Client: Which surface of the target does the binder cover?

Consultant: A face built from several helices of a DUF2202 domain-containing protein from a Bacteroidota bacterium. The binder is an 87-residue minibinder.

Client: The target sequence is MKQMIITAFTIAFLFSGCSEAQATGPSPDEMSGNGMDQELFLEKLATLDQEPLTAYVEEGLVFMREEEKLARDIYTAFAAKYNARVFKNITRSEQRHMDALKVLLDRYGIPDPVGTNAPGVFTDQKLQELYDALLAKGSVSLTEAYAVGKMIEEVDIADLDERSAGLDAGSDVAAVYAQLRRASENHLRAFTRMLGQ

The starting binder is MDDDDEDEEGLSDEELEELRRRRRNRSTLRSLLRFFKAMLKSDSKGNSAAAMELMRKFFKHNGISDEEQKKLLRDVLRSLDDDDDDD

Predicted starting complex, target first:
């Protein structure tokens, strides 16, 4: 059975049109749920034209796929260790980021570096070492775990800005990176708040 | 690395491919150096040692010369100063 089922099956028309009112700040779901229209976003992504990728963009997709896995796996571990809701919520968002990058990898026939790797296991040795270091840092205390989360999101935003430079604004890669960037800004704000900063 | 980016006339196919490989490696390297910068900013006990060990391994795995390492580290430190700049 092939892996195409999840996108077609979950195209529920969950389009909520209440974007005009702003009585208060965004709720946690709105901040971490920028992918609430994830199934619709992925469907639209599939309709965009494909252009051959440069080697730089292709390597960026491979790297970003595992960088998002690093975030997901770190937050999963901290959610279990500290039973903290912010990590549970953001883990779901990181899974959506991984899924969007997977769609791009599949569209362009790029081997998925995640493959069948378990949580905490990475193909890129540098990301494996980074994961081990960040996991150790955040395992010291909940405050350190929040600091790790802030660090991951700050780096993610900067990486996305650099890798988005020079992309056609209407391209599928640019669309995915823009979604990830906006969600990472929400995650950064959440971790910054948890640190009292 | 403007001086490394001269792929003007005279380069062989092999030299051109090596130059392009260096450009790609530098971009990926910059992504990972952002984690190094963030670990230094975090400034909790022991993190500077962990960050330095991670960076040492990273430079070794990527064949980065000592001269290039100094340049990259200077860029990271400059970026830390720029983070305080807001409009």
């Amino acid at each position: 059975m092939k892996q195409m089922i999840i996108t077609a099956f979950t195209i529920a028309f969950l389009f909520s049109g209440c974007s005009e009112a702003q009585a208060t700040g965004p709720s946690p779901d709105e901040m971490s749920g920028n992918g609430m229209d994830q199934e619709l976003f992925l469907e639209k992504l599939a309709t965009l034209d494909q252009e051959p990728l440069t080697a730089y963009v292709e390597e960026g997709l491979v790297f970003m796929r595992e960088e998002e896995k690093l975030a997901r796996d770190i937050y999963t571990a901290f959610a279990a260790k500290y039973n903290a809701r912010v990590f549970k919520n953001i883990t779901r968002s990181e899974q959506r980021h991984m899924d969007a990058l997977k769609v791009l990898l599949d569209r362009y026939g790029i081997p998925d570096p995640v493959g069948t790797n378990a949580p905490g296991v990475f193909t890129d040795q540098k990301l494996q070492e980074l994961y081990d270091a960040l996991l150790a840092k955040g395992s010291v205390s909940l405050t350190e775990a929040y600091a790790v989360g802030k660090m991951i999101e700050e780096v993610d935003i900067a990486d996305l800005d650099e890798r988005s430079a020079g992309l056609d604004a209407g391209s599928d890669v640019a669309a995915v990176y823009a979604q990830l960037r906006r969600a990472s800004e929400n995650h950064l704000r959440a971790f910054t708040r948890m640190l009292g900063q | 690395m403007d001086d490394d980016d001269e792929d003007e006339e005279g380069l062989s196919d092999e030299e051109l491919e090596e130059l392009r490989r260096r450009r790609r490696n530098r971009s990926t390297l910059r992504s990972l150096l952002r984690f190094f910068k963030a670990m230094l900013k975090s400034d909790s006990k022991g993190n500077s040692a962990a960050a330095m060990e991670l960076m040492r391994k990273f430079f070794k795995h990527n064949g980065i010369s000592d001269e290039e390492q100094k340049k990259l580290l200077r860029d990271v430190l400059r970026s830390l100063d720029d983070d305080d700049d807001d409009d």

Consultant: That starting design has no reliable predicted placement on the target. Every structure and binding outcome here is computed, and none is measured.

Client: What is your verdict on binder edits R21K+M39F?

Consultant: Favourable; predicted binding goes up, making this the best design so far. Both sit in binder helix 2. K21 holds no lasting contact, while F39 lies against target L134, K137 and M151. Its ring plausibly suits that greasy patch, though neither edit is isolated.

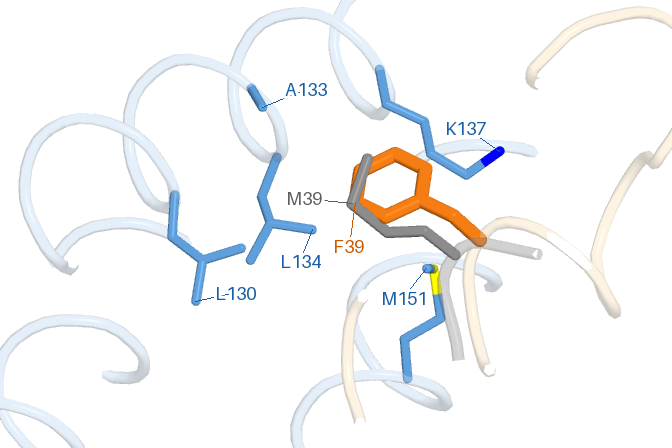
M39F beside target L134, K137 and M151, with the old side chain gray, the new one orange and target residues blue. In every panel, a dashed line is a polar contact in that particular model; the text follows the consensus of the predictions, so the two can differ.

Client: If the binder carried S31A+F58L, would binding get stronger?

Consultant: No, it is predicted to weaken sharply, with no dependable pose. S31, in helix 2, loses the hydroxyl that hydrogen-bonds to target D159. F58, in helix 3, gives up the ring resting on target K126. Either could matter.

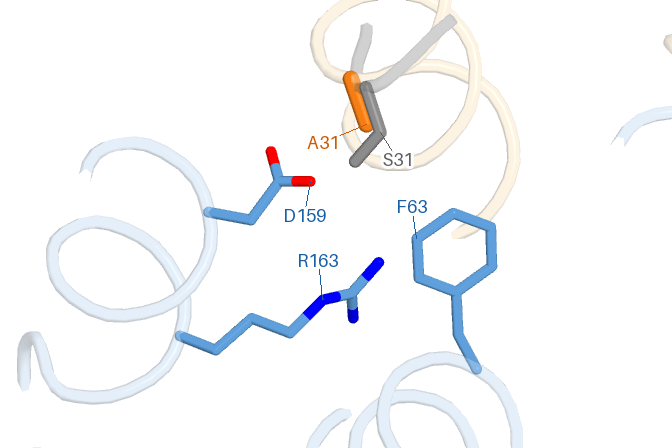
S31A with target F63, D159 and R163.

Client: Does S31G+K57Y leave binding intact?

Consultant: No, it badly impairs predicted binding, and the placement becomes uncertain. K57, in helix 3, only grazes target E129, so I suspect glycine, which also lacks the hydroxyl and can loosen a helix.

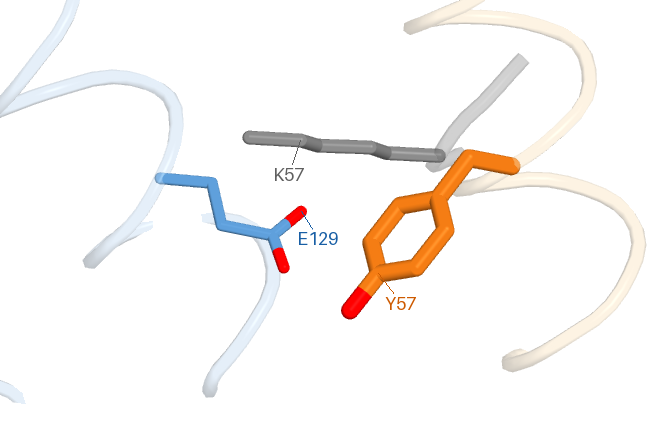
K57Y laid onto the earlier pose, near target E129.

Client: Would T28S+N62V be an upgrade?

Consultant: Yes, a predicted upgrade, and we carry it forward. In helix 2, S28 keeps threonine's contact with target F63. In helix 3, V62 touches target K126 less than asparagine does, but binder L54 gains target L130, and binder H61 gains Q125 and K126. Helix 3 may settle better.

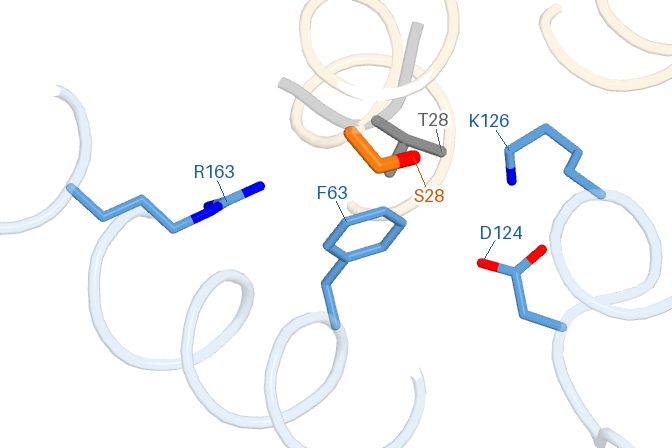
T28S with target F63, K126 and R163.

Client: Rate R34I+F35R: helps, hurts or neutral?

Consultant: Hurts greatly in the prediction, leaving no trustworthy pose. Both are in helix 2. Isoleucine cannot replace R34's salt bridges to target D159 and E162, and arginine puts charge where F35 nestles among target L130, L134, I152 and V155. Both look costly.

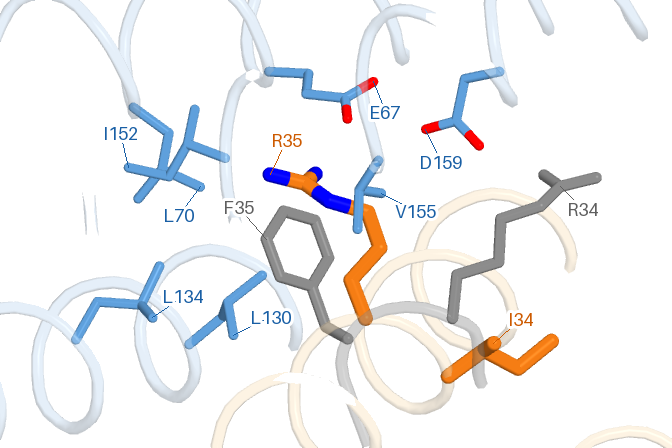
R34I+F35R laid onto the earlier pose, with target L130, L134, I152, V155 and D159.

Client: What is the expected effect of R20G+L29Q?

Consultant: It is expected to diminish binding. In helix 2, R20's faint touch on target E59 disappears, and position 29 has no stable contact either way. Binder R24 and S27 even gain target Y56, so contacts explain little; the helix itself may suffer.

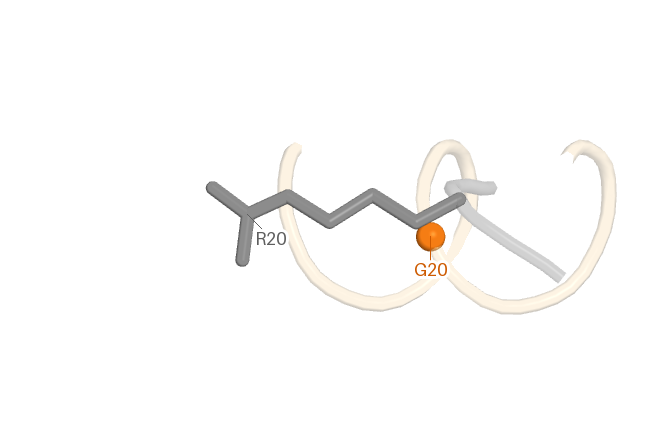
R20G, with the old binder laid onto the new pose and no target residue close enough to draw.

Client: Your verdict on R23A+F39R?

Consultant: Very unfavourable; predicted binding drops and the pose is unresolved. R23, in helix 2, only brushes target E59. The likelier cause is arginine bringing charge to F39's patch of target A133, L134, K137 and M151.

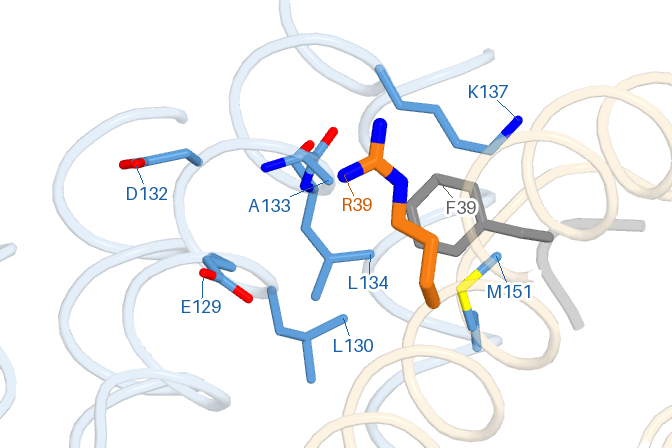
F39R laid onto the earlier pose, with target A133, L134, K137 and M151.

Client: Would R24Q+A38E strengthen binding?

Consultant: No, the model has it far weaker, without a clear placement. In helix 2, R24 leans on target E59 and A38 on target M151. Glutamate may be too large and charged for alanine's spot.

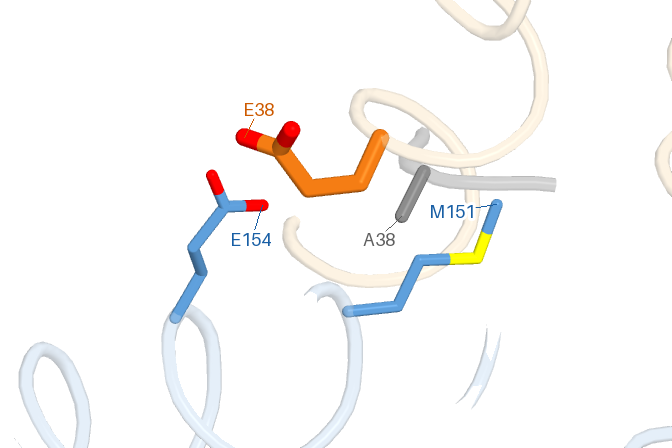
A38E with target M151 and E154.

Client: Does binding survive F35L+H61T?

Consultant: It is predicted to be impaired. L35 keeps target L130, L134 and V155 but misses I152. In helix 3, T61 loses target Q125 and hardly reaches K126. Binder F39 also loses M151. Despite new contacts elsewhere, the smaller side chains seem to fill the interface less well.

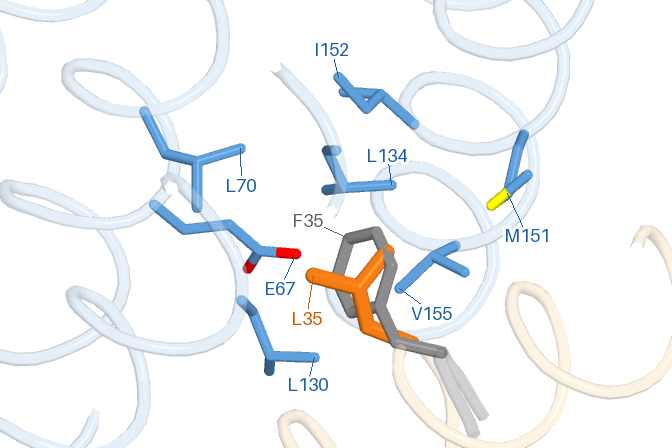
F35L with target L130, L134, I152 and V155.

Client: Suppose we swap in N25S+L54I. An upgrade?

Consultant: No, a large predicted downgrade. In helix 2, S25 loses asparagine's hydrogen bond to target K126. In helix 3, I54 keeps target A133 but loses leucine's contacts with E129 and L130. Reach and branching may both matter.

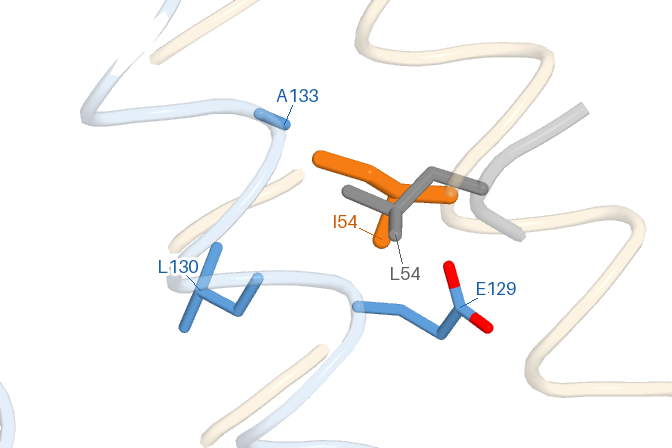
L54I with target E129, L130 and A133.

Client: How do you rate L32K+F39Y?

Consultant: It hurts predicted binding severely, and no firm pose emerges. L32, in helix 2, rests on target K126, where lysine could be repelled. Tyrosine adds a hydroxyl to F39's largely nonpolar patch. The blame cannot be divided.

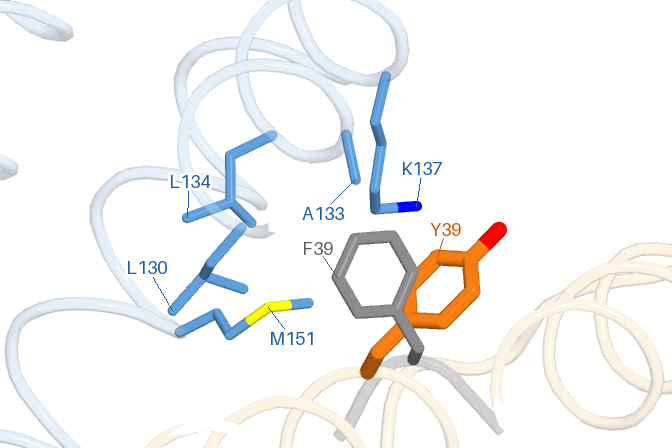
F39Y laid onto the earlier pose, with target A133, L134, K137 and M151.

Client: What should I expect from F39P+K57M?

Consultant: Greatly diminished binding is expected, with the placement in doubt. Proline removes the ring and probably disrupts helix 2, while methionine removes K57's charge beside target E129.

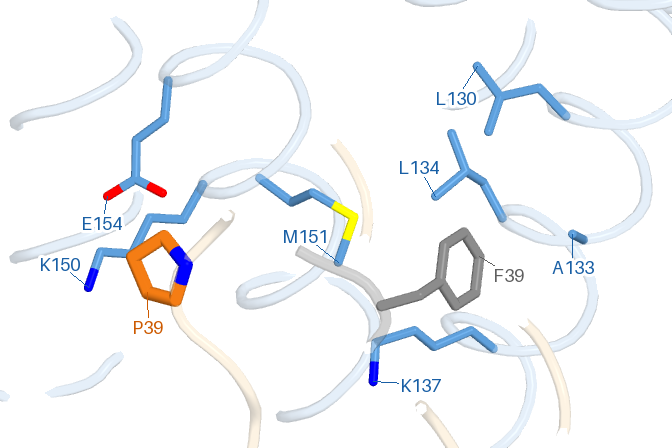
F39P laid onto the earlier pose, with target L134, K137 and M151.

Client: And the verdict on R24Q+F39M?

Consultant: Neutral; predicted binding is flat, so the best design so far stands. Q24 still meets target E59. M39 retains only M151, yet seems tolerated, so the ring may be dispensable here. This also points to A38E as the trouble in R24Q+A38E.

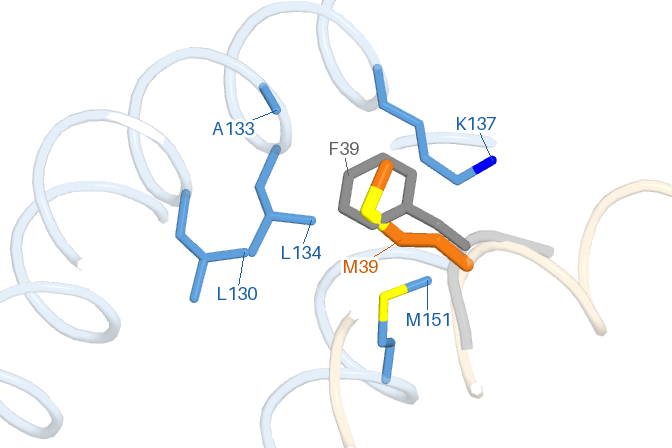
F39M with target A133, L134, K137 and M151.

Client: Would binding get stronger with S42H+F58I?

Consultant: Yes, it is predicted to, and both edits stay. In the loop after helix 2, H42 trades serine's hydrogen bond to target K137 for packing on K150 and M151. I58 keeps target K126 but loses L130. Binder S28 gains a hydrogen bond to K126, and binder H61 reaches E129. The gain may be spread across these changes.

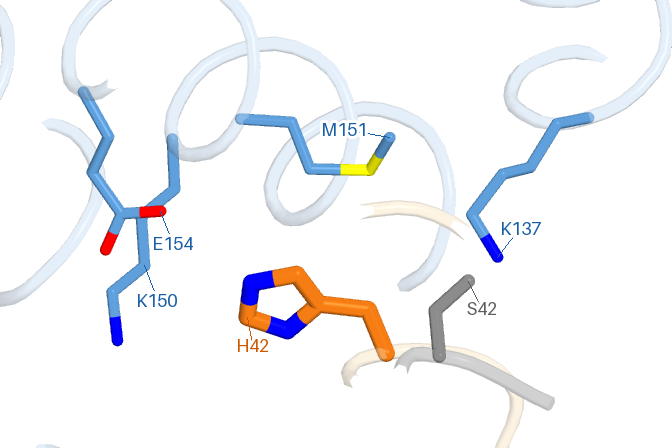
S42H with target K137, K150 and M151.

Client: Does F35W+K57L leave binding intact?

Consultant: No, predicted binding suffers heavily. W35 keeps phenylalanine's partners, adds target M151 and hydrogen-bonds to E67. However, L57 loses target E129, binder N25 and S28 lose their hydrogen bonds to K126, and S28 leaves F63. Despite gains by binder S31 and R34, the bulky ring may displace helix 2.

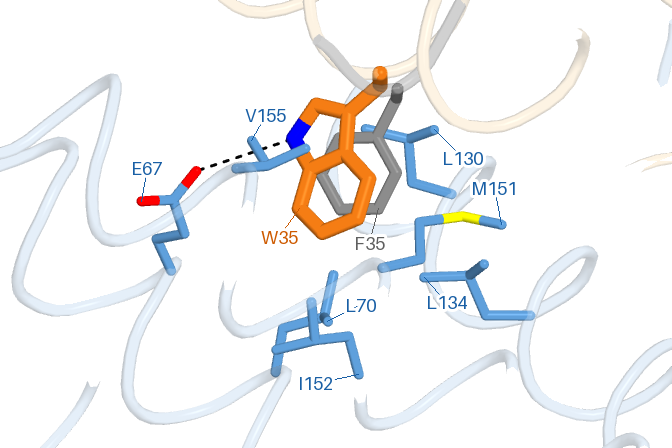
F35W, with the old binder laid onto the new pose, near target E67, L130, M151 and I152.

Client: Is R24S+F35Y an upgrade?

Consultant: Yes, a predicted upgrade, and it becomes the best design so far. S24 still touches target E59. Y35 keeps phenylalanine's hydrophobic partners and adds a hydrogen bond to target E67. That is the likely benefit, without tryptophan's bulk, although S24 may contribute.

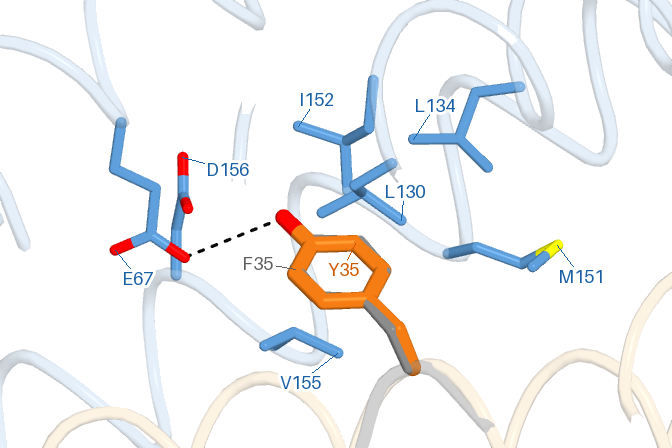
F35Y with target E67, L130, L134, I152 and V155.

Client: Does R30K+A38L help or hurt?

Consultant: It hurts a great deal in the model, with no convincing pose. R30, in helix 2, forms a salt bridge with target E162, which lysine might preserve. Leucine may crowd target M151, where alanine fits.

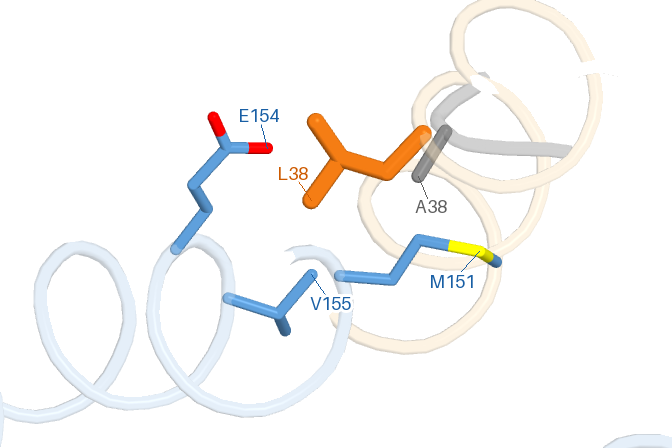
A38L laid onto the earlier pose, with target M151, E154 and V155.

Client: And the expected effect of R20G+A38L?

Consultant: Much weaker binding is expected, again without a reliable placement. R20 has no persistent contact here, though glycine could affect the helix. Every enlargement of A38 accompanies a steep decline, suggesting little room beside target M151.

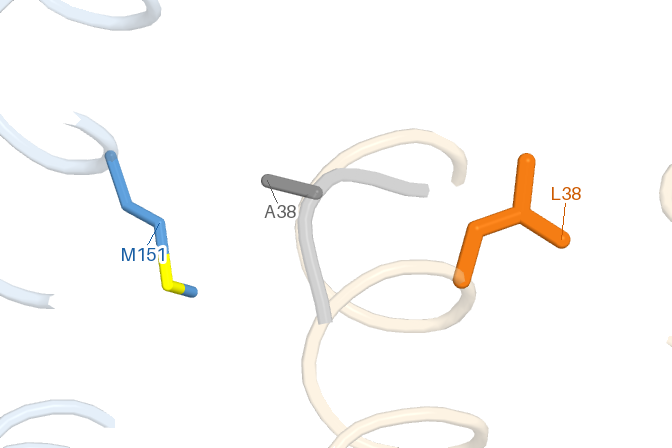
A38L laid onto the earlier pose, beside target M151.

Client: Which design is best overall?

Consultant: The one carrying R21K+R24S+T28S+F35Y+M39F+S42H+F58I+N62V. It has a confident modelled interface and far better predicted binding than the start.

Its sequence is MDDDDEDEEGLSDEELEELRKRRSNRSSLRSLLRYFKAFLKHDSKGNSAAAMELMRKIFKHVGISDEEQKKLLRDVLRSLDDDDDDD

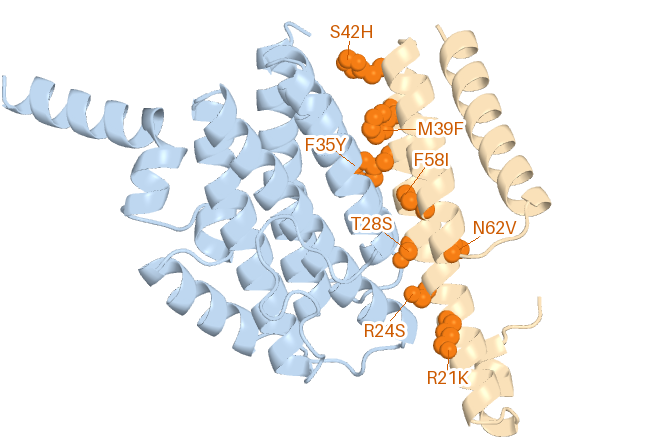
The final complex, with the target pale blue, the binder pale orange and side chains that differ from the start as orange spheres.

Client: So what does this target want from a binder?

Consultant: The predictions favor a hydrophobic centre on helix 2. Binder Y35 lies among target L130, L134, I152 and V155, with its hydroxyl on E67. Position 39 suits phenylalanine or methionine, position 38 a small alanine against target M151, and position 32 leucine against F63, K126 and L130.

Around that, they favor binder S31 hydrogen-bonding to target E67 and D159, R34 pairing with D159 and E162, R30 with E162, and H42 hydrogen-bonding to K137 in the final model. Helix 3 covers the stretch from target Q125 to A133 with L54, K57, I58, H61 and V62.

Since the edits come in pairs, individual blame is tentative, but the predictions discourage charge at binder positions 32, 35 and 39, tyrosine or proline at 39, bulk at 38, leucine or tryptophan at 35, isoleucine at 54, and removing the hydroxyl at 31 or the positive charge at 34 and 57.